# Reading a nanobody's interface with a bacterial regulator, one replacement at a time

What does the binder cover on this target? It covers a mostly helical surface, edged by a short strand and a few loops. Greasy side chains lie in the middle, with acidic and polar ones around them. The target is a bacterial sensory transduction regulator from Selenomonadaceae, and the sequence here may be only one domain of it. The binder is a nanobody, a single antibody domain that reaches its target mainly through three loops. The structures and the binding outcomes below are all computed; nothing here has been measured in a laboratory.

The target sequence: MGLFDGFSGSEDGLKNSAFEAIKAELDKQDMKYGEDMSEDGEDHIIRMRQQLDNGSVVSIAIVVTENGDTNDFIKIKYFGLVRLEENSDRIAFIEKLNEWNSAYRYVKFAIDDEQDVVVDIDLPLDLHVGVFQAENFMAMVGVGLQVLEEVYPALMKLRWA

The starting binder: QVQLQESGGGLVQAGGSLRLSCAASGNTRYIFWMGWYRQAPGKEREFVAAIGRGGGTNYADSVKGRFTISRDNAKNTVYLQMNSLKPEDTAVYYCASNLGLYWGQGTQVTVSS

The two are predicted to dock like this:
């Protein structure tokens, strides 16, 4: 069962958006979130924060692009993890992120332009004939959080080494 | 870390019933999806049924009307009630969390004709 498997098209002739479906599922699960829009108005954004087992807080942005063309997608970005400084061992970070990119399906680790370590999950929307299934989407949110739980101690070790 | 433990498999006569259980332990806070897959000898693993934390269910066409998935959030456990079993349901049944991030060890179900 994939994210979009097993679902026929809209039955009412007006399609529910993935953005609205995600919000409905978050509401159903009593999860707190904020809403926003990209500066160019092309993307809807859901922002959340989740606490890891050690008490640290991870920020999550879910970016939904639903313009009805081949560049439609959802990005789940996990950020606020760790920022590299000028005295950080950048090569050690890059080698560890490469190791994790090879070890974990679905997630992409990177160092962004602000020198923050981020995790992304990118999901194209235009490759499926079915309607978006928010429950399967939430499983992908969970994948990112569980991967972070596994790697976070090593990230902290790298940061303070 | 998440550990998944299946139970409830066994040998049953065609037309009979079994109830499988999958108990999750460890860091279960971020499990938003649990499901069952099955694999018969010489065949690819195939989807059977799934349930989201919000309660939504989905079933493979081959089991609709015969199998029911349910959950007990207090026990972090999902159940697969399998009724009207057929010999072609014979397989190892695997529990999975978050679309296969974690897997259980499998439990054998054998349906005799």
């Amino acid at each position: 069962m994939g994210l979009f498997d097993g679902f026929s098209g809209s039955e009412d002739g007006l399609k529910n958006s993935a953005f609205e479906a995600i919000k409905a599922e978050l509401d159903k699960q009593d999860m707190k979130y904020g809403e926003d829009m990209s500066e160019d108005g092309e993307d809807h954004i859901i922002r959340m924060r989740q606490q890891l087992d050690n008490g640290s807080v991870v920020s999550i942005a879910i970016v939904v692009t639903e313009n009805g063309d081949t560049n439609d997608f959802i990005k789940i970005k996990y950020f606020g993890l760790v920022r590299l400084e000028e005295n950080s061992d950048r090569i050690a970070f890059i080698e560890k992120l490469n190791e994790w990119n090879s070890a974990y399906r679905y997630v992409k680790f990177a160092i962004d332009d602000e020198q923050d370590v981020v995790v992304d999950i990118d999901l194209p929307l235009d490759l499926h004939v079915g309607v978006f299934q928010a429950e399967n989407f939430m499983a992908m949110v969970g994948v990112g959080l569980q991967v972070l739980e596994e790697v976070y101690p090593a990230l902290m070790k790298l940061r303070w080494a | 870390q998440v550990q998944l433990q299946e139970s409830g498999g066994g040998l049953v006569q065609a037309g009979g019933s079994l109830r499988l259980s999958c108990a999750a332990s460890g860091n279960t806070r971020y499990i938003f999806w649990m499901g069952w897959y099955r694999q018969a000898p010489g065949k690819e693993r195939e989807f059977v049924a799934a349930i989201g934390r919000g309660g939504g269910t989905n079933y493979a066409d081959s089991v609709k009307g015969r199998f029911t998935i349910s959950r007990d959030n207090a026990k972090n456990t999902v159940y697969l009630q399998m009724n009207s079993l057929k010999p072609e349901d014979t397989a190892v049944y695997y529990c999975a969390s978050n679309l296969g991030l974690y897997w259980g060890q499998g439990t054998q179900v054998t349906v005799s004709s």

Residues are numbered sequentially along each chain, not by an antibody scheme.

Where does the starting binder touch? In its first loop, Asn27 and Arg29 reach the target's Asp53, Arg29 also pairs with the target's Glu149, and Phe32 and Trp33 lie over helix residues such as Met138 and Ala139. In the second loop, Arg53 rests on the target's Gln29. In the third, Leu99 and Leu101 lie against the helices, and Tyr102 bonds to the target's Glu150.

## The start of the first loop

Would the N27R mutant be a stronger or a weaker candidate for binding the target? Stronger, by prediction, and it becomes the current lead. Asn27 hydrogen-bonds to the target's Asp53, while its backbone bonds to Gln146. Arg27 keeps the backbone bond, forms salt bridges with Asp53 and Glu149, and packs against Glu149. Nearby, the binder's Tyr30 gains a hydrogen bond to Glu149. The likely reason is charge: a positive side chain suits two acidic neighbors better than a neutral one.

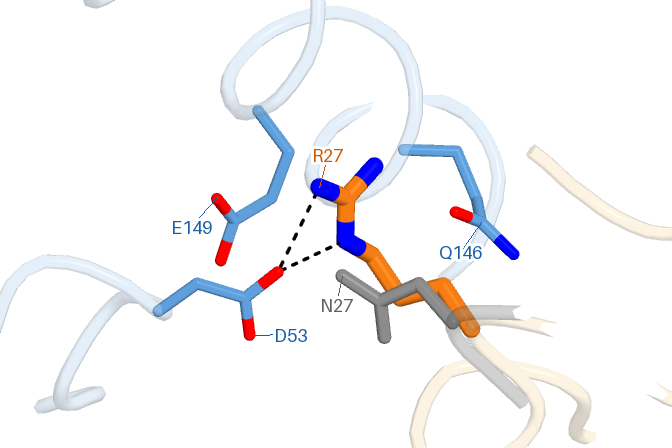
N27R in close-up, with the old side chain in gray, the new one in orange and the target's Asp53, Gln146 and Glu149 in blue. Each close-up shows one of several predicted models, with close polar atoms joined by dashes; the text counts only contacts that most of the models share.

True or false: R27K would cost the binder some of its binding to the target. True; the model expects binding to be lost, so the current lead stays. Lys27 still forms salt bridges with the target's Asp53 and Glu149, and its backbone still bonds to Gln146. What goes is the packing against Glu149. Since the charge is unchanged, the smaller contact area of lysine may be what hurts.

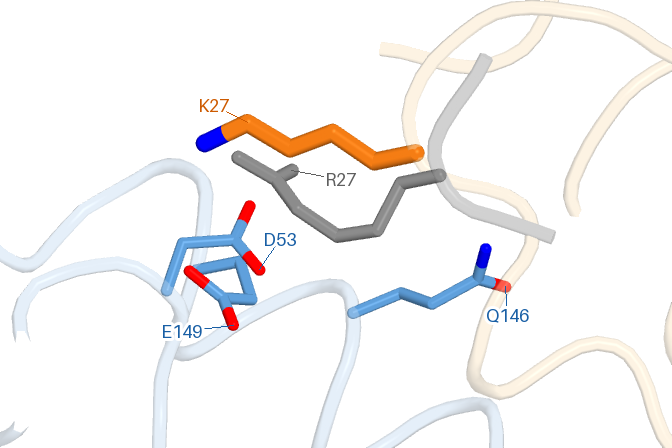
R27K in close-up, beside the target's Asp53, Gln146 and Glu149.

## The second loop

Pick the right word for the G54Y/G56N mutant's binding: stronger or weaker? Weaker, and by a wide margin in the predictions; the lead is unchanged. In the lead, Gly54 and Gly56 make only marginal contact with the target. Tyr54 hydrogen-bonds to Glu25 and packs against Glu25, Lys28 and Glu135, and Asn56 leans on Glu135 too. Yet the neighbors shift: the binder's Arg53 leaves Gln29, and Trp33 trades its bond with Asn136 for one to the backbone of Glu135. Perhaps the added bulk disturbs contacts that already work. The two replacements come together, so neither can be blamed alone.

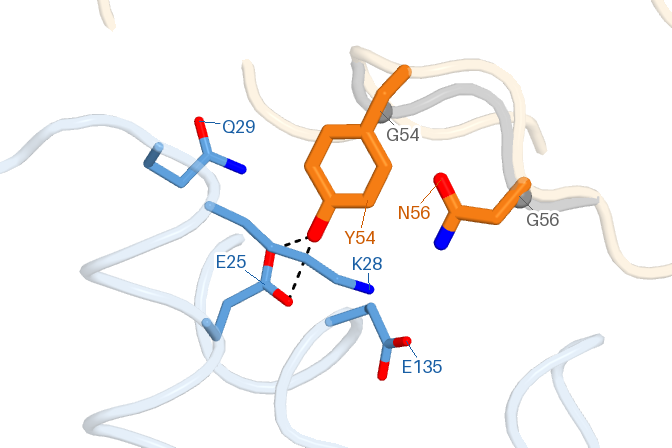
G54Y/G56N in close-up, with the old binder laid onto the new pose, near the target's Glu25, Lys28, Gln29 and Glu135.

## The third loop and its partners

Would the R27N/L99E mutant be a stronger or a weaker candidate for binding the target? Far weaker, the model predicts, and the lead stands. Before the change, Arg27 holds the target's Asp53 and Glu149, and Leu99, in the third loop, packs on Met1, Asn136, Ala139 and Met140. Afterwards the model finds no reliable placement for the mutant, so there are no new contacts to read. One replacement removes a positive charge near acids, and the other puts a negative charge where a greasy side chain sat. Either could plausibly hurt, and this mutant cannot separate them.

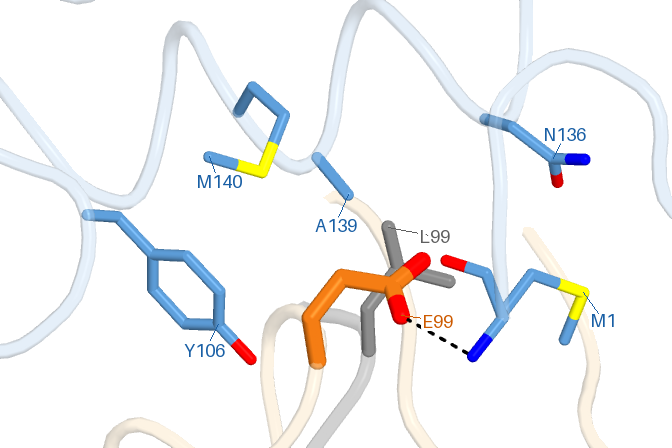
The L99E replacement in close-up, with the target's Met1, Tyr106, Asn136, Ala139 and Met140.

True or false: L101F would cost the binder some of its binding to the target. False; a gain is predicted, and this mutant is the new current lead. Leu101 packs on the target's Val143 and Gln146. Phe101 keeps both and adds Val147. Some contacts slip elsewhere, including the bond from Arg27's backbone to Gln146 and Leu99's packing on Met140. The larger, aromatic side chain probably makes up for them by covering more of this partly greasy patch.

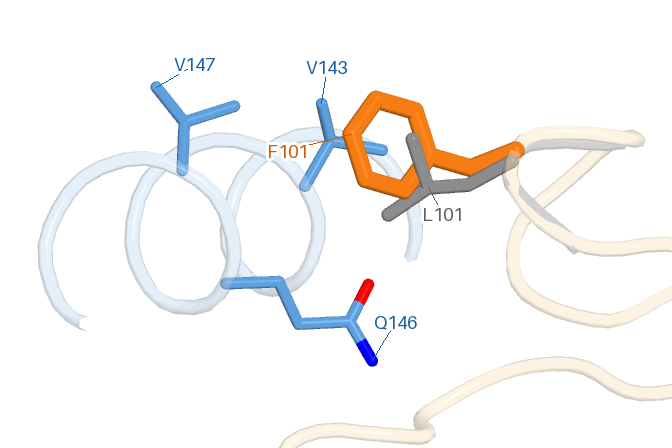
L101F in close-up, against the target's Val143, Gln146 and Val147.

Pick the right word for the N98Y mutant's binding: stronger or weaker? Weaker, and far so by prediction; the lead remains. Asn98, also in the third loop, packs on the target's Ala139. With tyrosine there, the model no longer settles on a trustworthy arrangement. A side chain this much larger may simply not fit, though without a dependable structure that remains a guess.

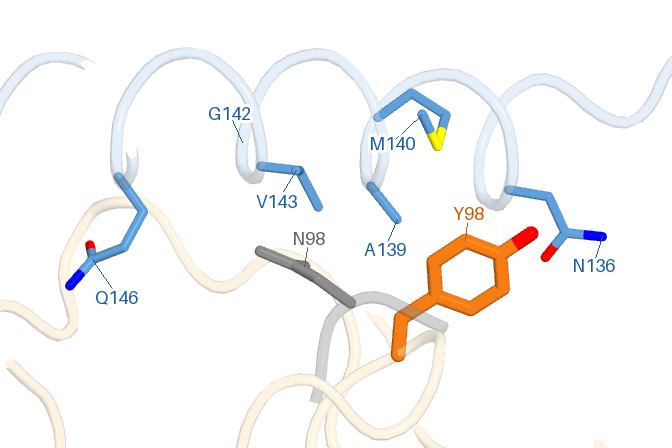
N98Y in close-up, near the target's Asn136, Ala139, Met140, Gly142, Val143 and Gln146.

Would the R27H/F101I mutant be a stronger or a weaker candidate for binding the target? Much weaker, according to the model, so nothing is carried forward. Arg27 brings its salt bridges to the target's Asp53 and Glu149, and Phe101 its packing on Val143, Gln146 and Val147. Again no dependable bound structure emerges. Histidine is usually less positively charged than arginine, and isoleucine is smaller than phenylalanine and has no ring, so both ends of the interface may suffer. Their shares cannot be told apart.

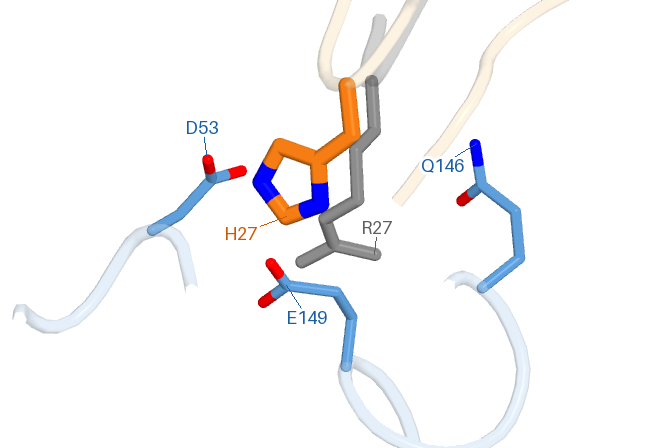
The R27H replacement in close-up, with the target's Asp53, Gln146 and Glu149.

## The end of the first loop

True or false: W33N would cost the binder some of its binding to the target. True; the predictions show a loss, and the lead holds. Trp33 hydrogen-bonds to the target's Asn136 and packs on Ala139. Asn33 only grazes both. The binder's Gly56 gains a backbone bond to Glu135, but that does not rescue the mutant. The shorter side chain probably reaches too little of the helix.

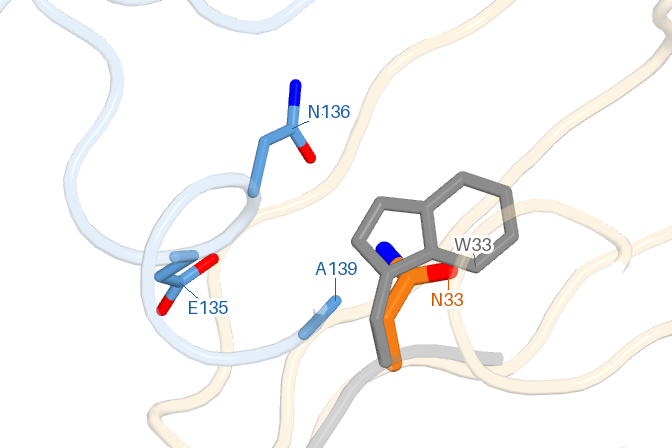
W33N in close-up, beside the target's Glu135, Asn136 and Ala139.

Pick the right word for the W33Q mutant's binding: stronger or weaker? Neither; it is predicted to be about equal, and the current lead is kept. Gln33 holds on to the hydrogen bond with the target's Asn136 but gives up the packing on Ala139. Glutamine is longer than asparagine, which may be why it keeps a bond that Asn33 loses.

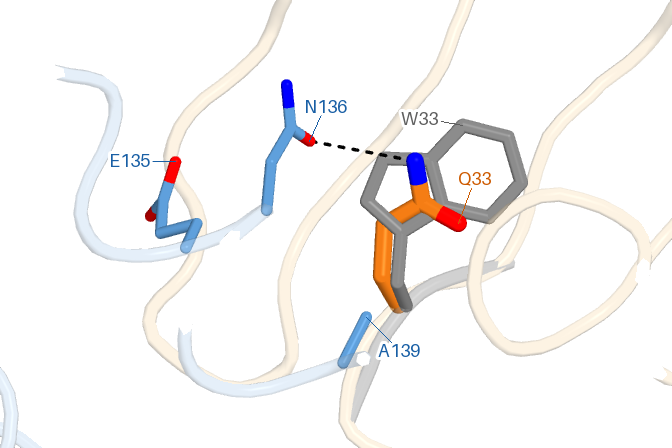
W33Q in close-up, beside the target's Glu135, Asn136 and Ala139.

Would the I31Y mutant be a stronger or a weaker candidate for binding the target? Far weaker, the model expects, and the lead stays put. Here is a puzzle: neither Ile31 nor Tyr31 makes a steady contact with the target. Elsewhere, the binder's Arg27 even gains packing on Asp53, and Asn98 on Gly142. The contacts do not explain this result.

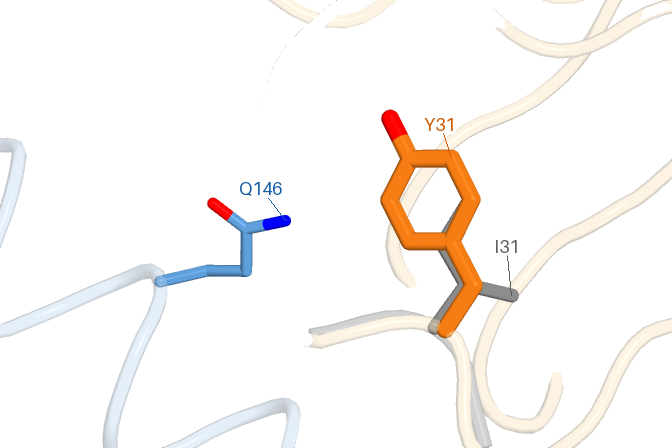
I31Y in close-up, with the target's Gln146.

## Across all three loops

True or false: G54H/F101I would cost the binder some of its binding to the target. True, and the predicted loss is large; the lead does not change. His54 finds plenty to do, bonding to Gln29 and to the backbone of Lys28 and packing on both. At the other end, Ile101 keeps Val143 but loses Gln146 and Val147. The lost packing in the third loop may outweigh the new contacts in the second, but the pair is only tested together.

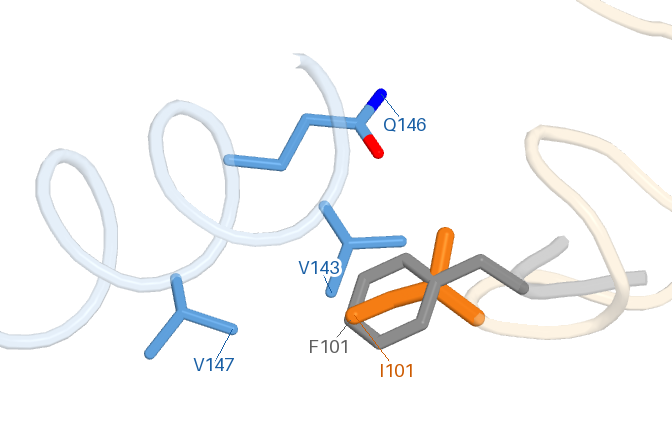
The F101I replacement in close-up, against the target's Val143, Gln146 and Val147.

Pick the right word for the L99S mutant's binding: stronger or weaker? Weaker, by a large predicted margin, so the lead survives. Leu99 packs on the target's Asn136 and Ala139, while Ser99 makes only fleeting contact with Tyr106 and Ala139. A small polar side chain is likely a poor substitute for a greasy one here.

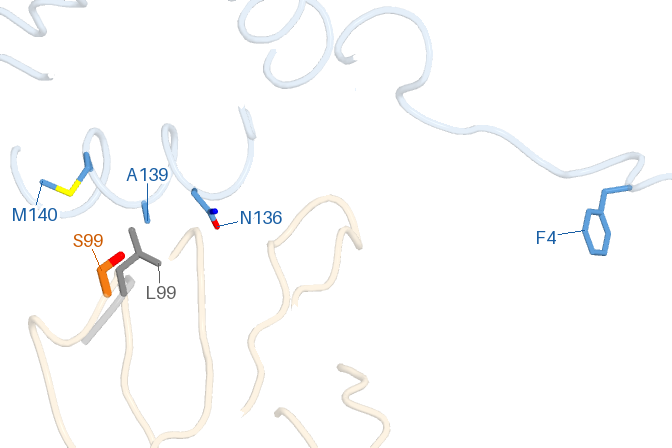
L99S in close-up, near the target's Phe4, Asn136, Ala139 and Met140.

Would the F32L mutant be a stronger or a weaker candidate for binding the target? Far weaker, in the model's view, and the lead is retained. Phe32 packs on the target's Met31, Met138 and Gly142. With leucine, no convincing bound arrangement appears. Both side chains are greasy, so the missing size and aromatic ring are the likelier trouble.

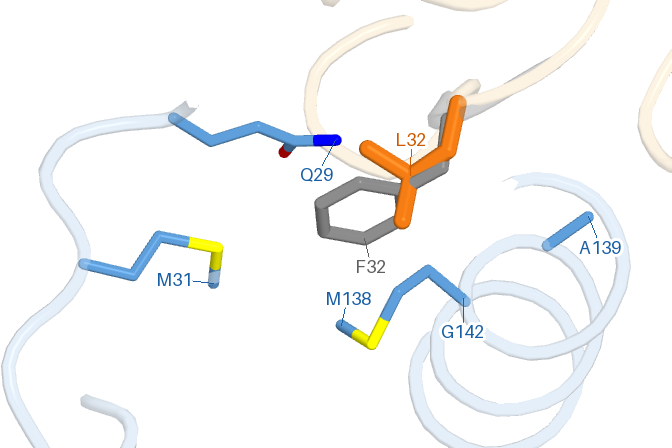
F32L in close-up, with the target's Gln29, Met31, Met138, Ala139 and Gly142.

True or false: W33L/G54T would cost the binder some of its binding to the target. False; binding is predicted to improve, and this mutant becomes the current lead. Leu33 drops the hydrogen bond to Asn136 but packs on both Asn136 and Ala139. Thr54 turns a marginal contact into a hydrogen bond with Glu25 and packing on Lys28 and Gln29. The binder's Gly56 also gains a backbone bond to Glu135, and Phe101 now touches Tyr104. A compact side chain at 54 may add contact without crowding, but the gain belongs to the pair.

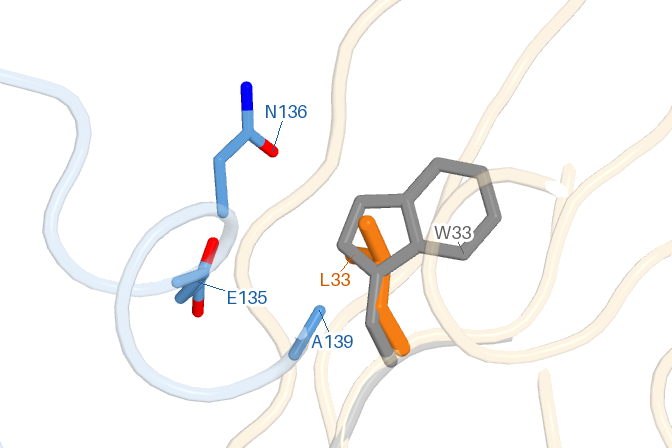
The W33L replacement in close-up, beside the target's Glu135, Asn136 and Ala139.

Pick the right word for the Y30F/F101I mutant's binding: stronger or weaker? Weaker, and strongly so by prediction; the lead is untouched. Tyr30 hydrogen-bonds to the target's Glu149 and packs on Gln50, Gly142, Leu145 and Glu149. Phe30 keeps only the packing on Leu145 and Glu149. Ile101, for its part, keeps Val143 alone. Lost polarity at 30 and lost size at 101 may both contribute, in proportions this mutant cannot show.

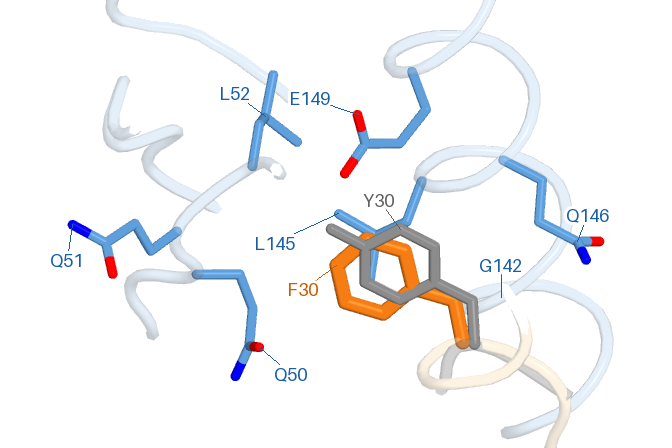
The Y30F replacement in close-up, with the target's Gln50, Gln51, Leu52, Gly142, Leu145, Gln146 and Glu149.

Would the Y30S mutant be a stronger or a weaker candidate for binding the target? Much weaker, the predictions say, and the lead stays in place. Ser30 keeps only the packing on Leu145. The damage spreads to its neighbors: the binder's Arg27 loses its salt bridge with Asp53, and Arg29 loses its own with Glu149. Serine is probably too small to replace what tyrosine covers.

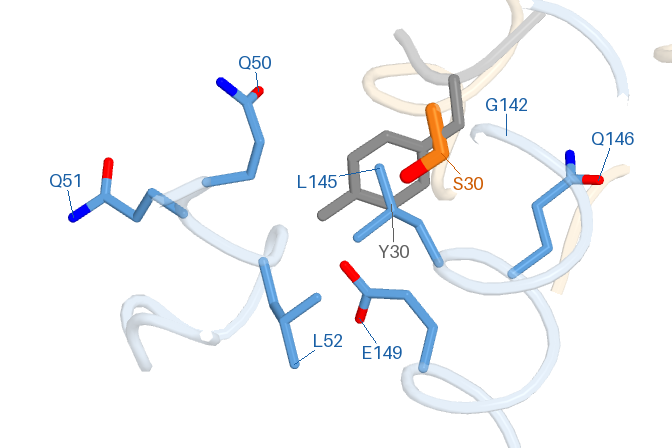
Y30S in close-up, with the target's Gln50, Gln51, Leu52, Gly142, Leu145, Gln146 and Glu149.

So which design is the overall best? It is the lead carrying N27R, L101F and W33L/G54T, predicted to be a far stronger binder than the start.

The final binder: QVQLQESGGGLVQAGGSLRLSCAASGRTRYIFLMGWYRQAPGKEREFVAAIGRTGGTNYADSVKGRFTISRDNAKNTVYLQMNSLKPEDTAVYYCASNLGFYWGQGTQVTVSS

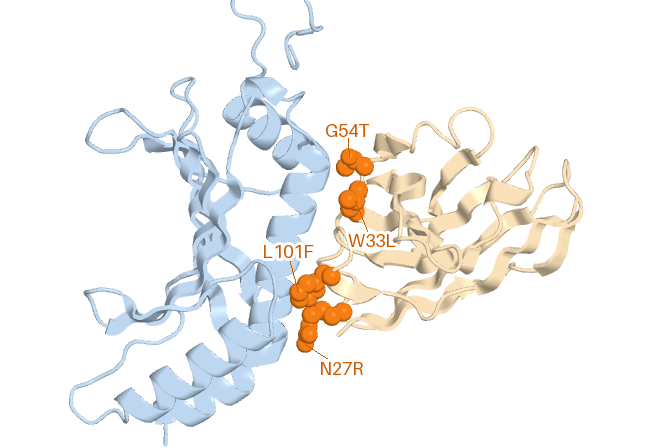
The whole final complex, with the target in pale blue, the binder in pale orange and the side chains that differ from the start as orange spheres.

## What this target wants from a binder

What should a designer take away? The predictions favor arginine at 27, facing the target's Asp53 and Glu149; lysine does less well even with the same charge. They favor tyrosine at 30, where serine fails alone and phenylalanine fails only in company. At 32 they favor phenylalanine over leucine, against the target's methionines.

In the third loop, they favor a greasy side chain at 99 and phenylalanine at 101. Isoleucine at 101 always arrives with another replacement, so the case against it is suggestive. Asn98 is best not swapped for tyrosine, nor Ile31, though the reason at 31 is unclear.

Position 33 is more forgiving: glutamine matches tryptophan, asparagine falls short, and leucine does well alongside Thr54. At 54, threonine appears in a gain, while tyrosine and histidine appear in losses, always with a partner, so a preference for modest size is only a hint. Arg29, Arg53 and Tyr102 touch the target throughout the design's start and finish, but they are never varied, so their worth remains an open question.